User: The target is the DUF4352 domain-containing protein from Hydrogenibacillus schlegelii.

Target sequence: MMKRWKWVMTIASLAFVLPACSTLSDRVGPSHDQATQTEAEQGSQAEPQAGTAENRPDKENRSATAPTKKPPSKGKRQFPYTLDLDLQQSHPNGSTVTLHKLTADEKYIKIEFEAVQSAGTTLLSRSWNDVKYKPSLIDDTGFAYKYIDPAKNQDLRIDRGQMLSGTLVFYGKLKDEAKTLTLTFNKEYEYEKDSNSTWNPYYQFTIDLSN

Starting antibody Fv, numbered sequentially along each chain: VH: EVQLVESGGGLIQPGGSLRLSCVVSGFPVSTRPISWIRQAPGKGLEWVSVIFPGGYTVYADSVKGRFTISRDSSQNTLYLQMNSLRAEDTAVYYCARLSILRDAWGQGTLVTVSS VL: DIQMTQSPSPLSASVGDRVTITCQASQDISKQLNWYQQKPGKAPKLLIHDASSLRAGVPSRFSGSGSGTDFTFTISSLQPEDIATYYCQQRYLIKVTFGGGTKVEIK

Backbone model:
Amino acid sequence: MMKRWKWVMTIASLAFVLPACSTLSDRVGPSHDQATQTEAEQGSQAEPQAGTAENRPDKENRSATAPTKKPPSKGKRQFPYTLDLDLQQSHPNGSTVTLHKLTADEKYIKIEFEAVQSAGTTLLSRSWNDVKYKPSLIDDTGFAYKYIDPAKNQDLRIDRGQMLSGTLVFYGKLKDEAKTLTLTFNKEYEYEKDSNSTWNPYYQFTIDLSN
Amino acid sequence: EVQLVESGGGLIQPGGSLRLSCVVSGFPVSTRPISWIRQAPGKGLEWVSVIFPGGYTVYADSVKGRFTISRDSSQNTLYLQMNSLRAEDTAVYYCARLSILRDAWGQGTLVTVSS
Amino acid sequence: DIQMTQSPSPLSASVGDRVTITCQASQDISKQLNWYQQKPGKAPKLLIHDASSLRAGVPSRFSGSGSGTDFTFTISSLQPEDIATYYCQQRYLIKVTFGGGTKVEIK
Repeated sequence: MMKRWKWVMTIASLAFVLPACSTLSDRVGPSHDQATQTEAEQGSQAEPQAGTAENRPDKENRSATAPTKKPPSKGKRQFPYTLDLDLQQSHPNGSTVTLHKLTADEKYIKIEFEAVQSAGTTLLSRSWNDVKYKPSLIDDTGFAYKYIDPAKNQDLRIDRGQMLSGTLVFYGKLKDEAKTLTLTFNKEYEYEKDSNSTWNPYYQFTIDLSN
Repeated sequence: EVQLVESGGGLIQPGGSLRLSCVVSGFPVSTRPISWIRQAPGKGLEWVSVIFPGGYTVYADSVKGRFTISRDSSQNTLYLQMNSLRAEDTAVYYCARLSILRDAWGQGTLVTVSS
Repeated sequence: DIQMTQSPSPLSASVGDRVTITCQASQDISKQLNWYQQKPGKAPKLLIHDASSLRAGVPSRFSGSGSGTDFTFTISSLQPEDIATYYCQQRYLIKVTFGGGTKVEIK
């Protein structure tokens, strides 16, 4: 079966989407950066899942809202998996990105974020059909989860004086053995990481799954 | 536990100056955007200013040129310097970390500008 | 700047009633609208972010919906402890703005 790179408007949902092509792919949790595009549609994945946020009162960062089930079952991760984040970085171009919450189910990893631009214009993705210009999510085993474009604002564009709230959606089941995730914006523009005038601020976040 | 505690409010004549303080605990003041929001007696909420971690500041048009937001990381304190005060600046002033996950507000301090 | 127009103000209702508050933005703000509750003498408390997402610990009788310019906040069954003033807030721009507030009272 051919893993396809076509994007239809693919958005997850409970996902997102698309009946048009999804279950059809037994694309392996699309660790492939060659991305098959298959499946999703809805940009404002307004959320396919209204949060099954399991209310965990403890506040250990690494396991803030860790799964409520017993941790050790031979390294098998319990789904849905939820992790509260509070990761923020600023860039010399006047932008700031904050990651708020990670949620994963059997098919998708979703990351709620905010971004703001005070001085210029920022693009955190591209609407182009070229995976190397999309947000990248890779675990510490080297497995790459496939980014799914939103239905609107596929460049994740933020103009001066604007804030953006959104959810990044990646297709793939979070690997049981993964201990960290690395989320990268503008991977191809690392050469501009110190530029105060770039539209392509490089960001790299490490998310500790520590369970 | 996160706390924001405002102080420095009081009665002042029009044209006067006043500096508000907001002592922050539970997180470093320089690591998140922190705002001043005010509420005139019996009225709604009005955003006044914000300072970002990199030092970038933004002001509401009604206060721009008269008010200055700043911070001191060694004291973990946010400030609002208010100059050329007017009667319409009379309000309770809150400092707040506006965050969808970790929203936090102080109790407010009252500023009264009256002749 | 974005103006937020909120209605009704004020609002009287009985315990158990469904309460609906609307908020209109002067321009498209996507879903970047929050709802705050303020009880007398207290600082505002964030209930709903991004139009419809409830914060942890907020009772399920509170809900929100909308996108673009028109937004709705609903209390499905008003309780005595819900007496407060409710504000919408846009966070589409750094210069955030609030609606005028809706004071909810028990009649």

Expert: All the structures and binding outcomes here come from computation, not measurement.

User: Is it favourable to mutate VH Phe52 to Leu, VL Tyr92 to Arg and VL Leu93 to Gln?

Expert: It is predicted to be about neutral, so the starting design remains the parent. VH Leu52 loosens the packing on target Val116. VL Arg92 loses the packing on target Gln162 but keeps the backbone hydrogen bond to Met163, which needs no particular side chain. VL position 93 stays peripheral.

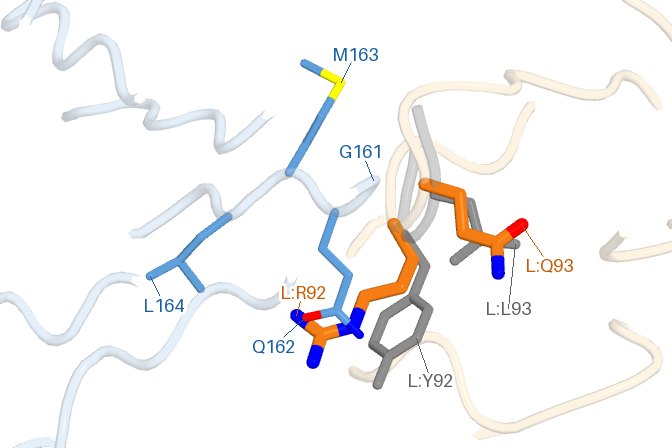
VL Tyr92 to Arg and Leu93 to Gln near target Gly161 to Leu164, with old side chains gray, new ones orange and target residues blue. In every panel, a dashed line is a polar contact in that particular model; the text follows the consensus of the predictions, so the two can differ.

User: What do VH Pro53 to Leu, VH Arg102 to Pro and VL Ala56 to Lys do to affinity?

Expert: They lower predicted affinity sharply. In a different pose, VH Leu53 packs on target Gln88 and Ser90, and VL Lys56 pairs with target Asp84. But VH Pro102 gives up the arginine's hydrogen bond to the target Leu85 backbone and hardly reaches Asp86, which may outweigh those gains.

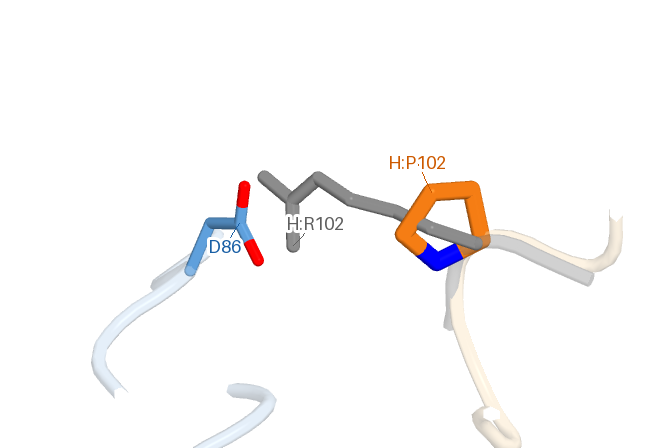
VH Arg102 to Pro near target Asp86.

User: What consequence do VH Arg32 to Ala and VL Arg91 to Met have?

Expert: Modelled binding becomes much weaker, with no reliable pose. The parent's VH Arg32 forms a salt bridge with target Asp86, and VL Arg91 forms one with target Glu114. Neither replacement carries a charge, so losing these bridges is a likely cause.

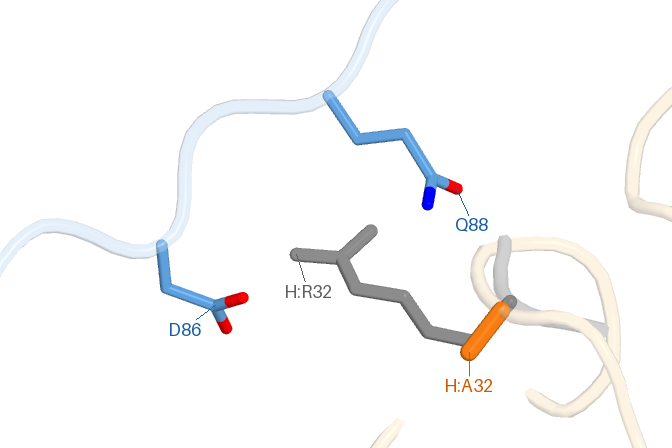
VH Arg32 to Ala, placed on the parent's pose near target Asp86 and Gln88.

User: Would VH Ile100 to Ser, VL Tyr92 to Leu and VL Leu93 to Val leave binding unaffected?

Expert: No, it is expected to drop steeply, and the complex cannot be placed with confidence. In the parent, VH Ile100 rests against target His100 and Glu114. Serine may be too small and polar for that role, though the VL mutations could contribute.

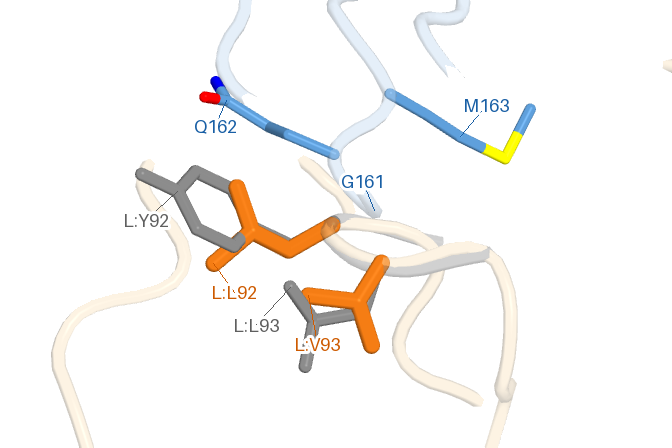
VL Tyr92 to Leu and Leu93 to Val, placed on the parent's pose near target Gly161, Gln162 and Met163.

User: Is the variant with VH Arg102 to Lys, VL Asp50 to Glu and VL Arg91 to Met a weaker or stronger partner?

Expert: Far weaker in the prediction, again without a trustworthy pose. The first two mutations keep their charges but alter the groups contacting target Leu85, Asp86 and Ser165. The third removes the charge facing target Glu114, a plausible culprit but not an isolated one.

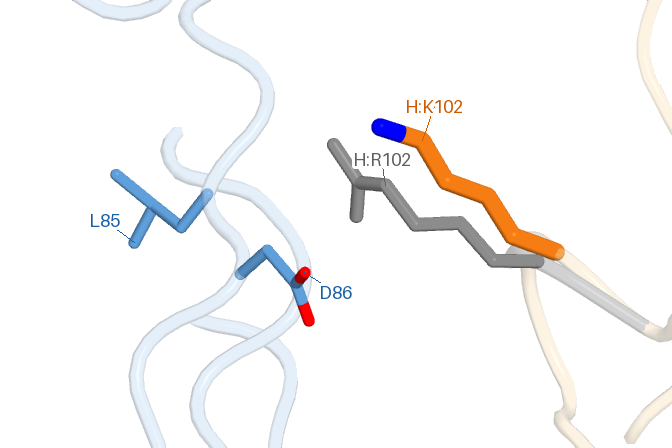
VH Arg102 to Lys, placed on the parent's pose near target Leu85 and Asp86.

User: Are VH Gly54 to Leu, VH Leu101 to Tyr and VL Leu93 to Gln favourable?

Expert: Yes, the prediction is favourable, and this variant becomes the parent. In a new pose, VH Leu54 packs on target Gln45 and Ser90, where glycine had no steady contact. VH Tyr101 keeps target His100, extends to Lys101 and hydrogen-bonds to Glu112. VL Gln93 remains marginal, so the added VH contacts seem the likelier explanation.

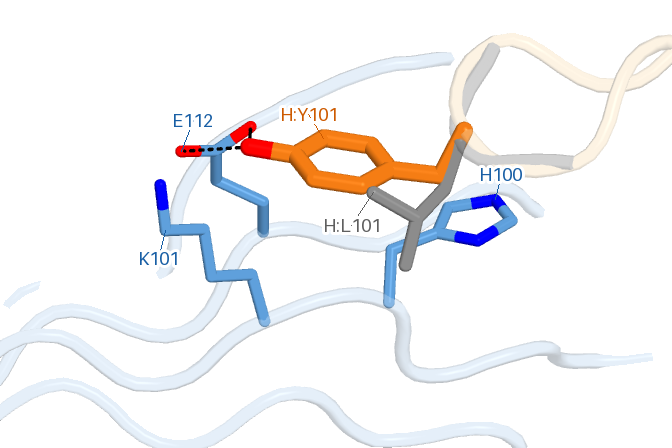
VH Leu101 to Tyr near target His100, Lys101 and Glu112.

User: Tell me what VH Arg102 to Lys and VL Tyr92 to Leu do to affinity.

Expert: They lower computed affinity, and the pose changes. VH Lys102 preserves the salt bridge that the parent's arginine now makes with target Asp86, so that bridge alone is evidently not enough. VL Leu92 keeps its backbone bond to target Met163 but loses the packing on Gln162.

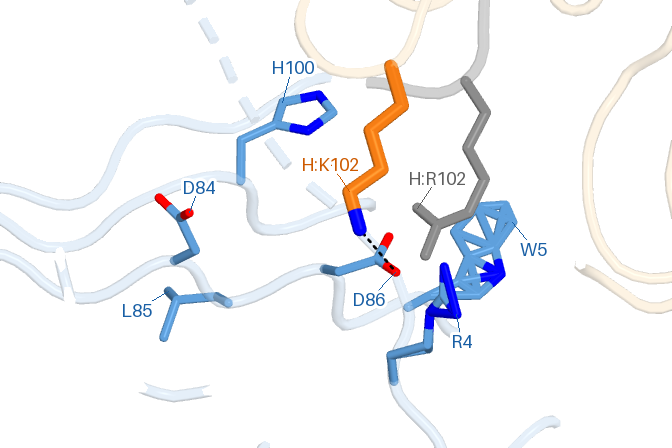
VH Arg102 to Lys near target Asp84, Leu85, Asp86 and His100.

User: How do VH Phe52 to Leu and VL Ser30 to Asp affect binding?

Expert: Predicted binding becomes stronger, and both mutations join the parent. VH Leu52 only grazes target Val116 and Ser118, whereas phenylalanine packed on Val116. VL position 30 has no steady contact before or after. The pose differs, but these contacts do not explain the gain.

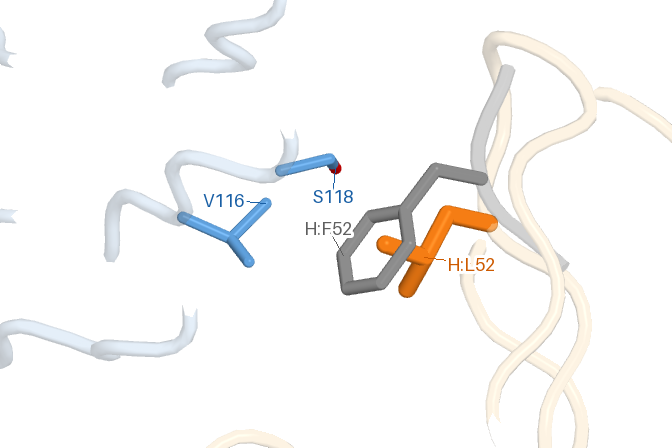
VH Phe52 to Leu near target Val116 and Ser118.

User: Is binding unaffected by VH Arg32 to Asn, VL Asp50 to Asn and VL Tyr92 to Glu?

Expert: No, it is predicted to drop. VL Asn50 adds a hydrogen bond to the target Ser165 backbone, and VL Glu92 trades packing on target Gln162 for a hydrogen bond. However, the short, neutral VH Asn32 loses the salt bridge to target Asp86 and the hydrogen bonds to Asp86 and Gln88, probably the greater cost.

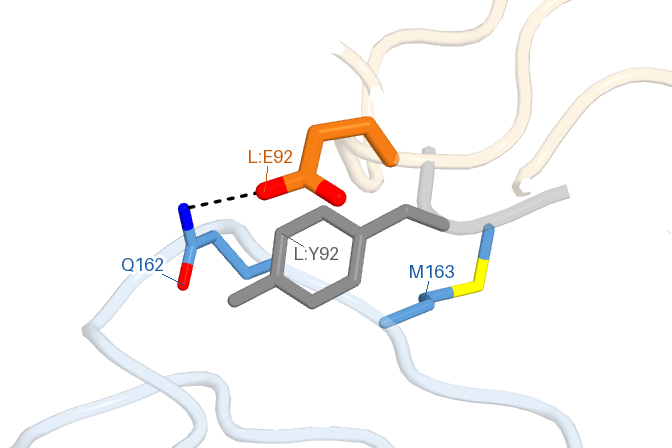
VL Tyr92 to Glu near target Gln162 and Met163.

User: Do VH Thr31 to Tyr, VL Lys31 to Val and VL His49 to Ser make a weaker or stronger partner?

Expert: Apparently neither, going by the prediction, so the parent stays. VH Tyr31 gains packing on target Gln88 and a hydrogen bond to the Asp86 backbone, but VH Arg32 loses those same contacts, suggesting an even trade. Neither mutated VL position had a firm contact to lose.

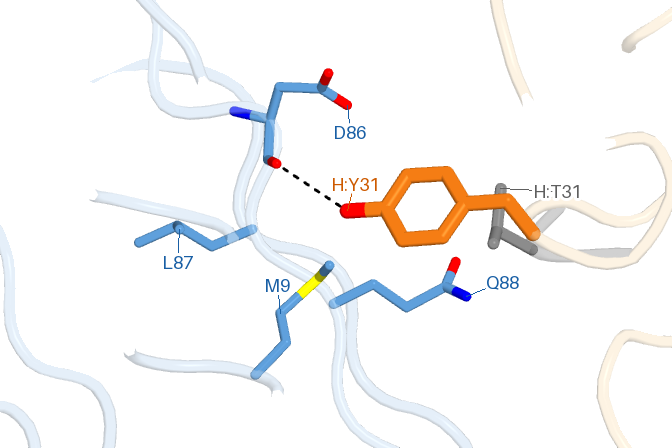
VH Thr31 to Tyr near target Asp86, Leu87 and Gln88.

User: Is it favourable to combine VH Thr31 to Ile, VH Ile100 to Asp and VL Tyr92 to His?

Expert: No, it is predicted to be very unfavourable. VH Asp100 loses the isoleucine's contacts with target His100 and Glu114, perhaps because it packs poorly and repels the glutamate. VH Ile31 also loses a backbone hydrogen bond to target Gln88, and VL His92 no longer packs on target Gln162.

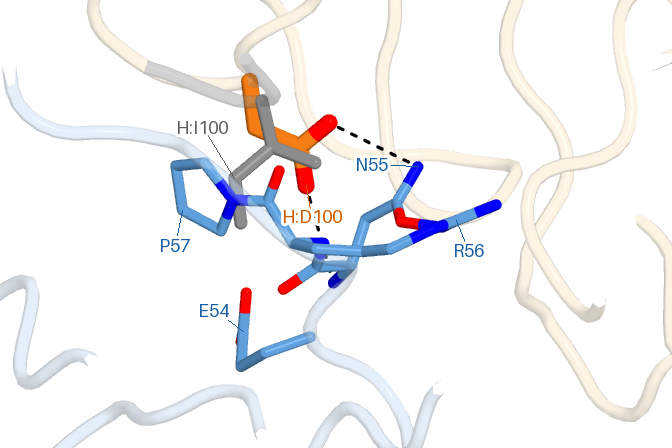
VH Ile100 to Asp near target Glu54, Asn55, Arg56 and Pro57.

User: What happens to affinity with VH Leu52 to Ile and VL Asp50 to Glu?

Expert: Modelled affinity falls a long way. VH Ile52 loses only a faint touch on target Val116, while VL Glu50 still hydrogen-bonds to target Ser165 and also packs on it. The pose shifts, but the contacts offer no clear reason for so large a loss.

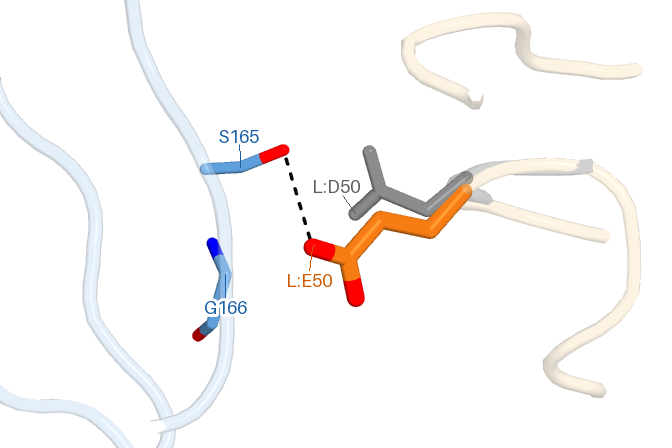
VL Asp50 to Glu near target Ser165 and Gly166.

User: What follows from VH Pro53 to Thr, VL Asp50 to Asn and VL Val96 to Leu?

Expert: Computed binding becomes stronger, making this the parent. VH Thr53 packs on target Gln88 and hydrogen-bonds to it, as proline's side chain cannot, although VH Thr31 and Arg32 lose their bonds to Gln88. VL Asn50 keeps the bond to target Ser165, which VL Gln32 now engages too, and VL Leu96 brushes target Met163. The credit cannot be divided.

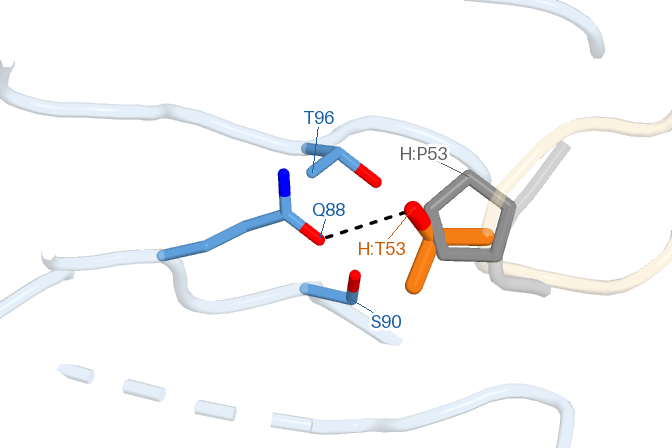
VH Pro53 to Thr near target Gln88, Ser90 and Thr96.

User: Would VH Tyr56 to Phe, VH Arg102 to Ser and VL Asp30 to Gln leave binding unchanged?

Expert: No, it is expected to drop. VH Phe56 still packs on target Ser118 and Ala119, and VL Gln30 loses just a slight contact with target Lys152. The likelier cause is VH Ser102, which is uncharged and loses both the packing and the salt bridge at target Asp86.

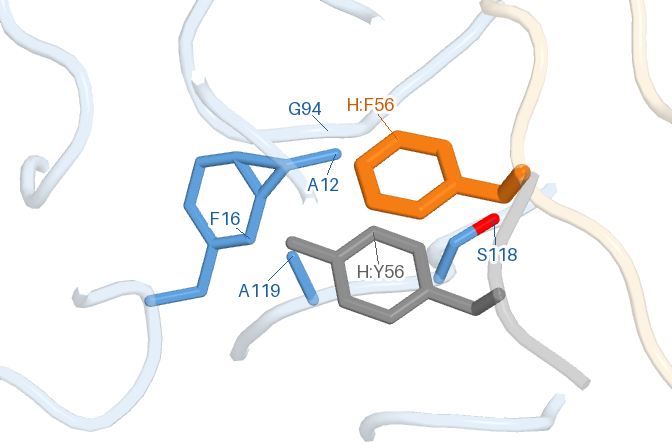
VH Tyr56 to Phe near target Phe16, Gly94, Ser118 and Ala119.

User: Is a variant with VH Tyr56 to Phe, VH Tyr101 to Leu and VL Arg55 to Gln weaker or stronger?

Expert: Neither, the prediction suggests, and the parent is kept. VH Phe56 retains the packing on target Ser118 and Ala119. VH Leu101 still lies against target His100 and Lys101 but loses the hydrogen bond to Glu112, which VL His49 picks up, possibly compensating. VL position 55 makes no steady contact.

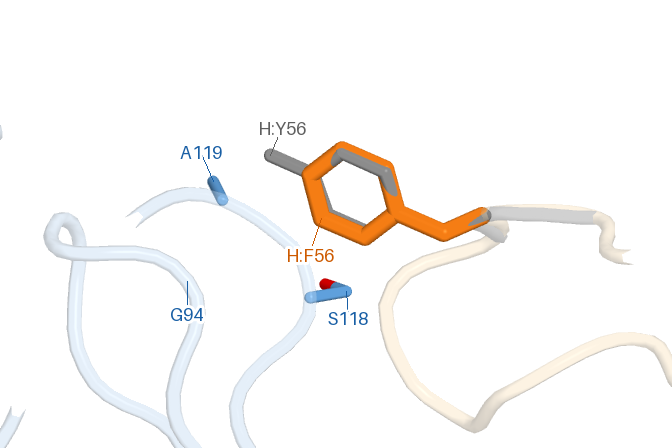
VH Tyr56 to Phe near target Gly94, Ser118 and Ala119.

User: Are VH Leu52 to Tyr, VH Tyr101 to Gln and VL Leu96 to Ile favourable?

Expert: No, they are strongly unfavourable in the model. VH Gln101 bonds to the target His100 backbone but loses Lys101 and Glu112, and VL Ile96 slips off target Met163. VH Tyr52 packs on target Val116, yet VH Thr53, Leu54 and Ile100 all lose packing as the pose shifts. That wider loosening may matter most.

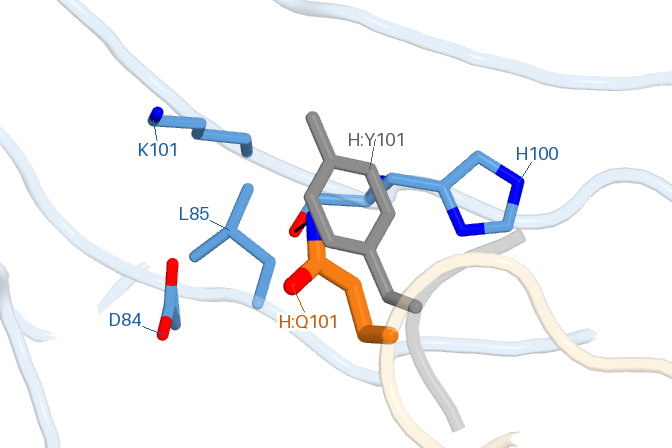
VH Tyr101 to Gln near target Asp84, Leu85, His100 and Lys101.

User: What do VH Tyr56 to Ser and VH Tyr101 to Ser do to affinity?

Expert: They leave predicted affinity about the same, so the parent stays. VH Ser56 swaps packing for a hydrogen bond to target Ser118. VH Ser101 loses target Lys101 and Glu112 but hydrogen-bonds to His100. VL Asp28 also gains a salt bridge with target Lys152. Neither ring appears essential.

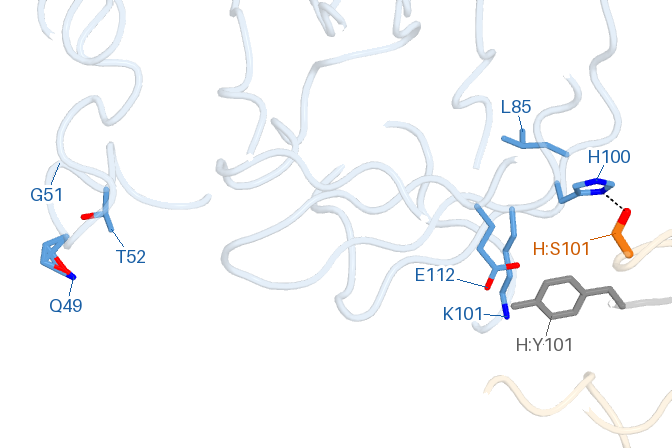
VH Tyr101 to Ser near target His100, Lys101 and Glu112.

User: Which design is best overall?

Expert: The current parent, predicted to bind far better than the start, with a confidently modelled interface. It carries VH Leu52, Thr53, Leu54 and Tyr101, and VL Asp30, Asn50, Gln93 and Leu96.

Its sequence is: VH: EVQLVESGGGLIQPGGSLRLSCVVSGFPVSTRPISWIRQAPGKGLEWVSVILTLGYTVYADSVKGRFTISRDSSQNTLYLQMNSLRAEDTAVYYCARLSIYRDAWGQGTLVTVSS VL: DIQMTQSPSPLSASVGDRVTITCQASQDIDKQLNWYQQKPGKAPKLLIHNASSLRAGVPSRFSGSGSGTDFTFTISSLQPEDIATYYCQQRYQIKLTFGGGTKVEIK

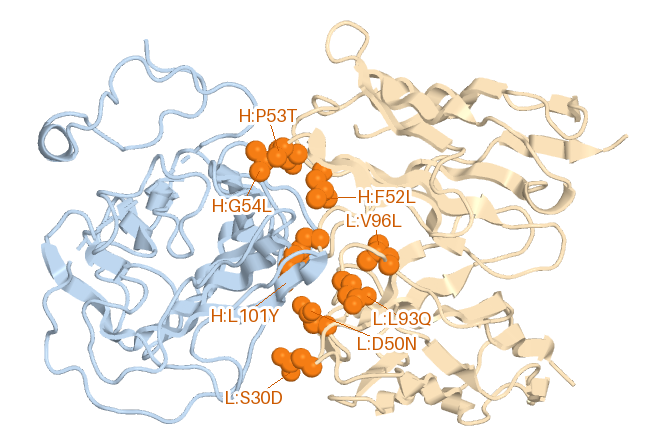
The final complex, with the target pale blue, the binder pale orange and side chains that differ from the start as orange spheres.

User: What does this target want from a binder?

Expert: The predictions favour arginines facing its acidic residues, VH Arg32 and Arg102 at target Asp86 and VL Arg91 at target Glu114, with hydrophobic VH Ile100 against target His100 and Glu114. Every variant replacing one of these fares worse, though always alongside other mutations.

Along target Gly161 to Ser165, they favour keeping the backbone hydrogen bonds from VL Tyr92 and Ile94, with polar VL Gln32 and Asn50 at target Ser165. In CDR-H2, they favour leucine at VH 52, a small hydrogen-bonding threonine at VH 53 for target Gln88, and leucine at VH 54 to cover target Ser90 and Gly94. VH 56 and 101 are more forgiving and can accept serine.

The predictions argue against removing those arginines or putting a small polar or acidic residue at VH 100. More tentatively, they disfavour glutamate at VL 50 and isoleucine or tyrosine at VH 52.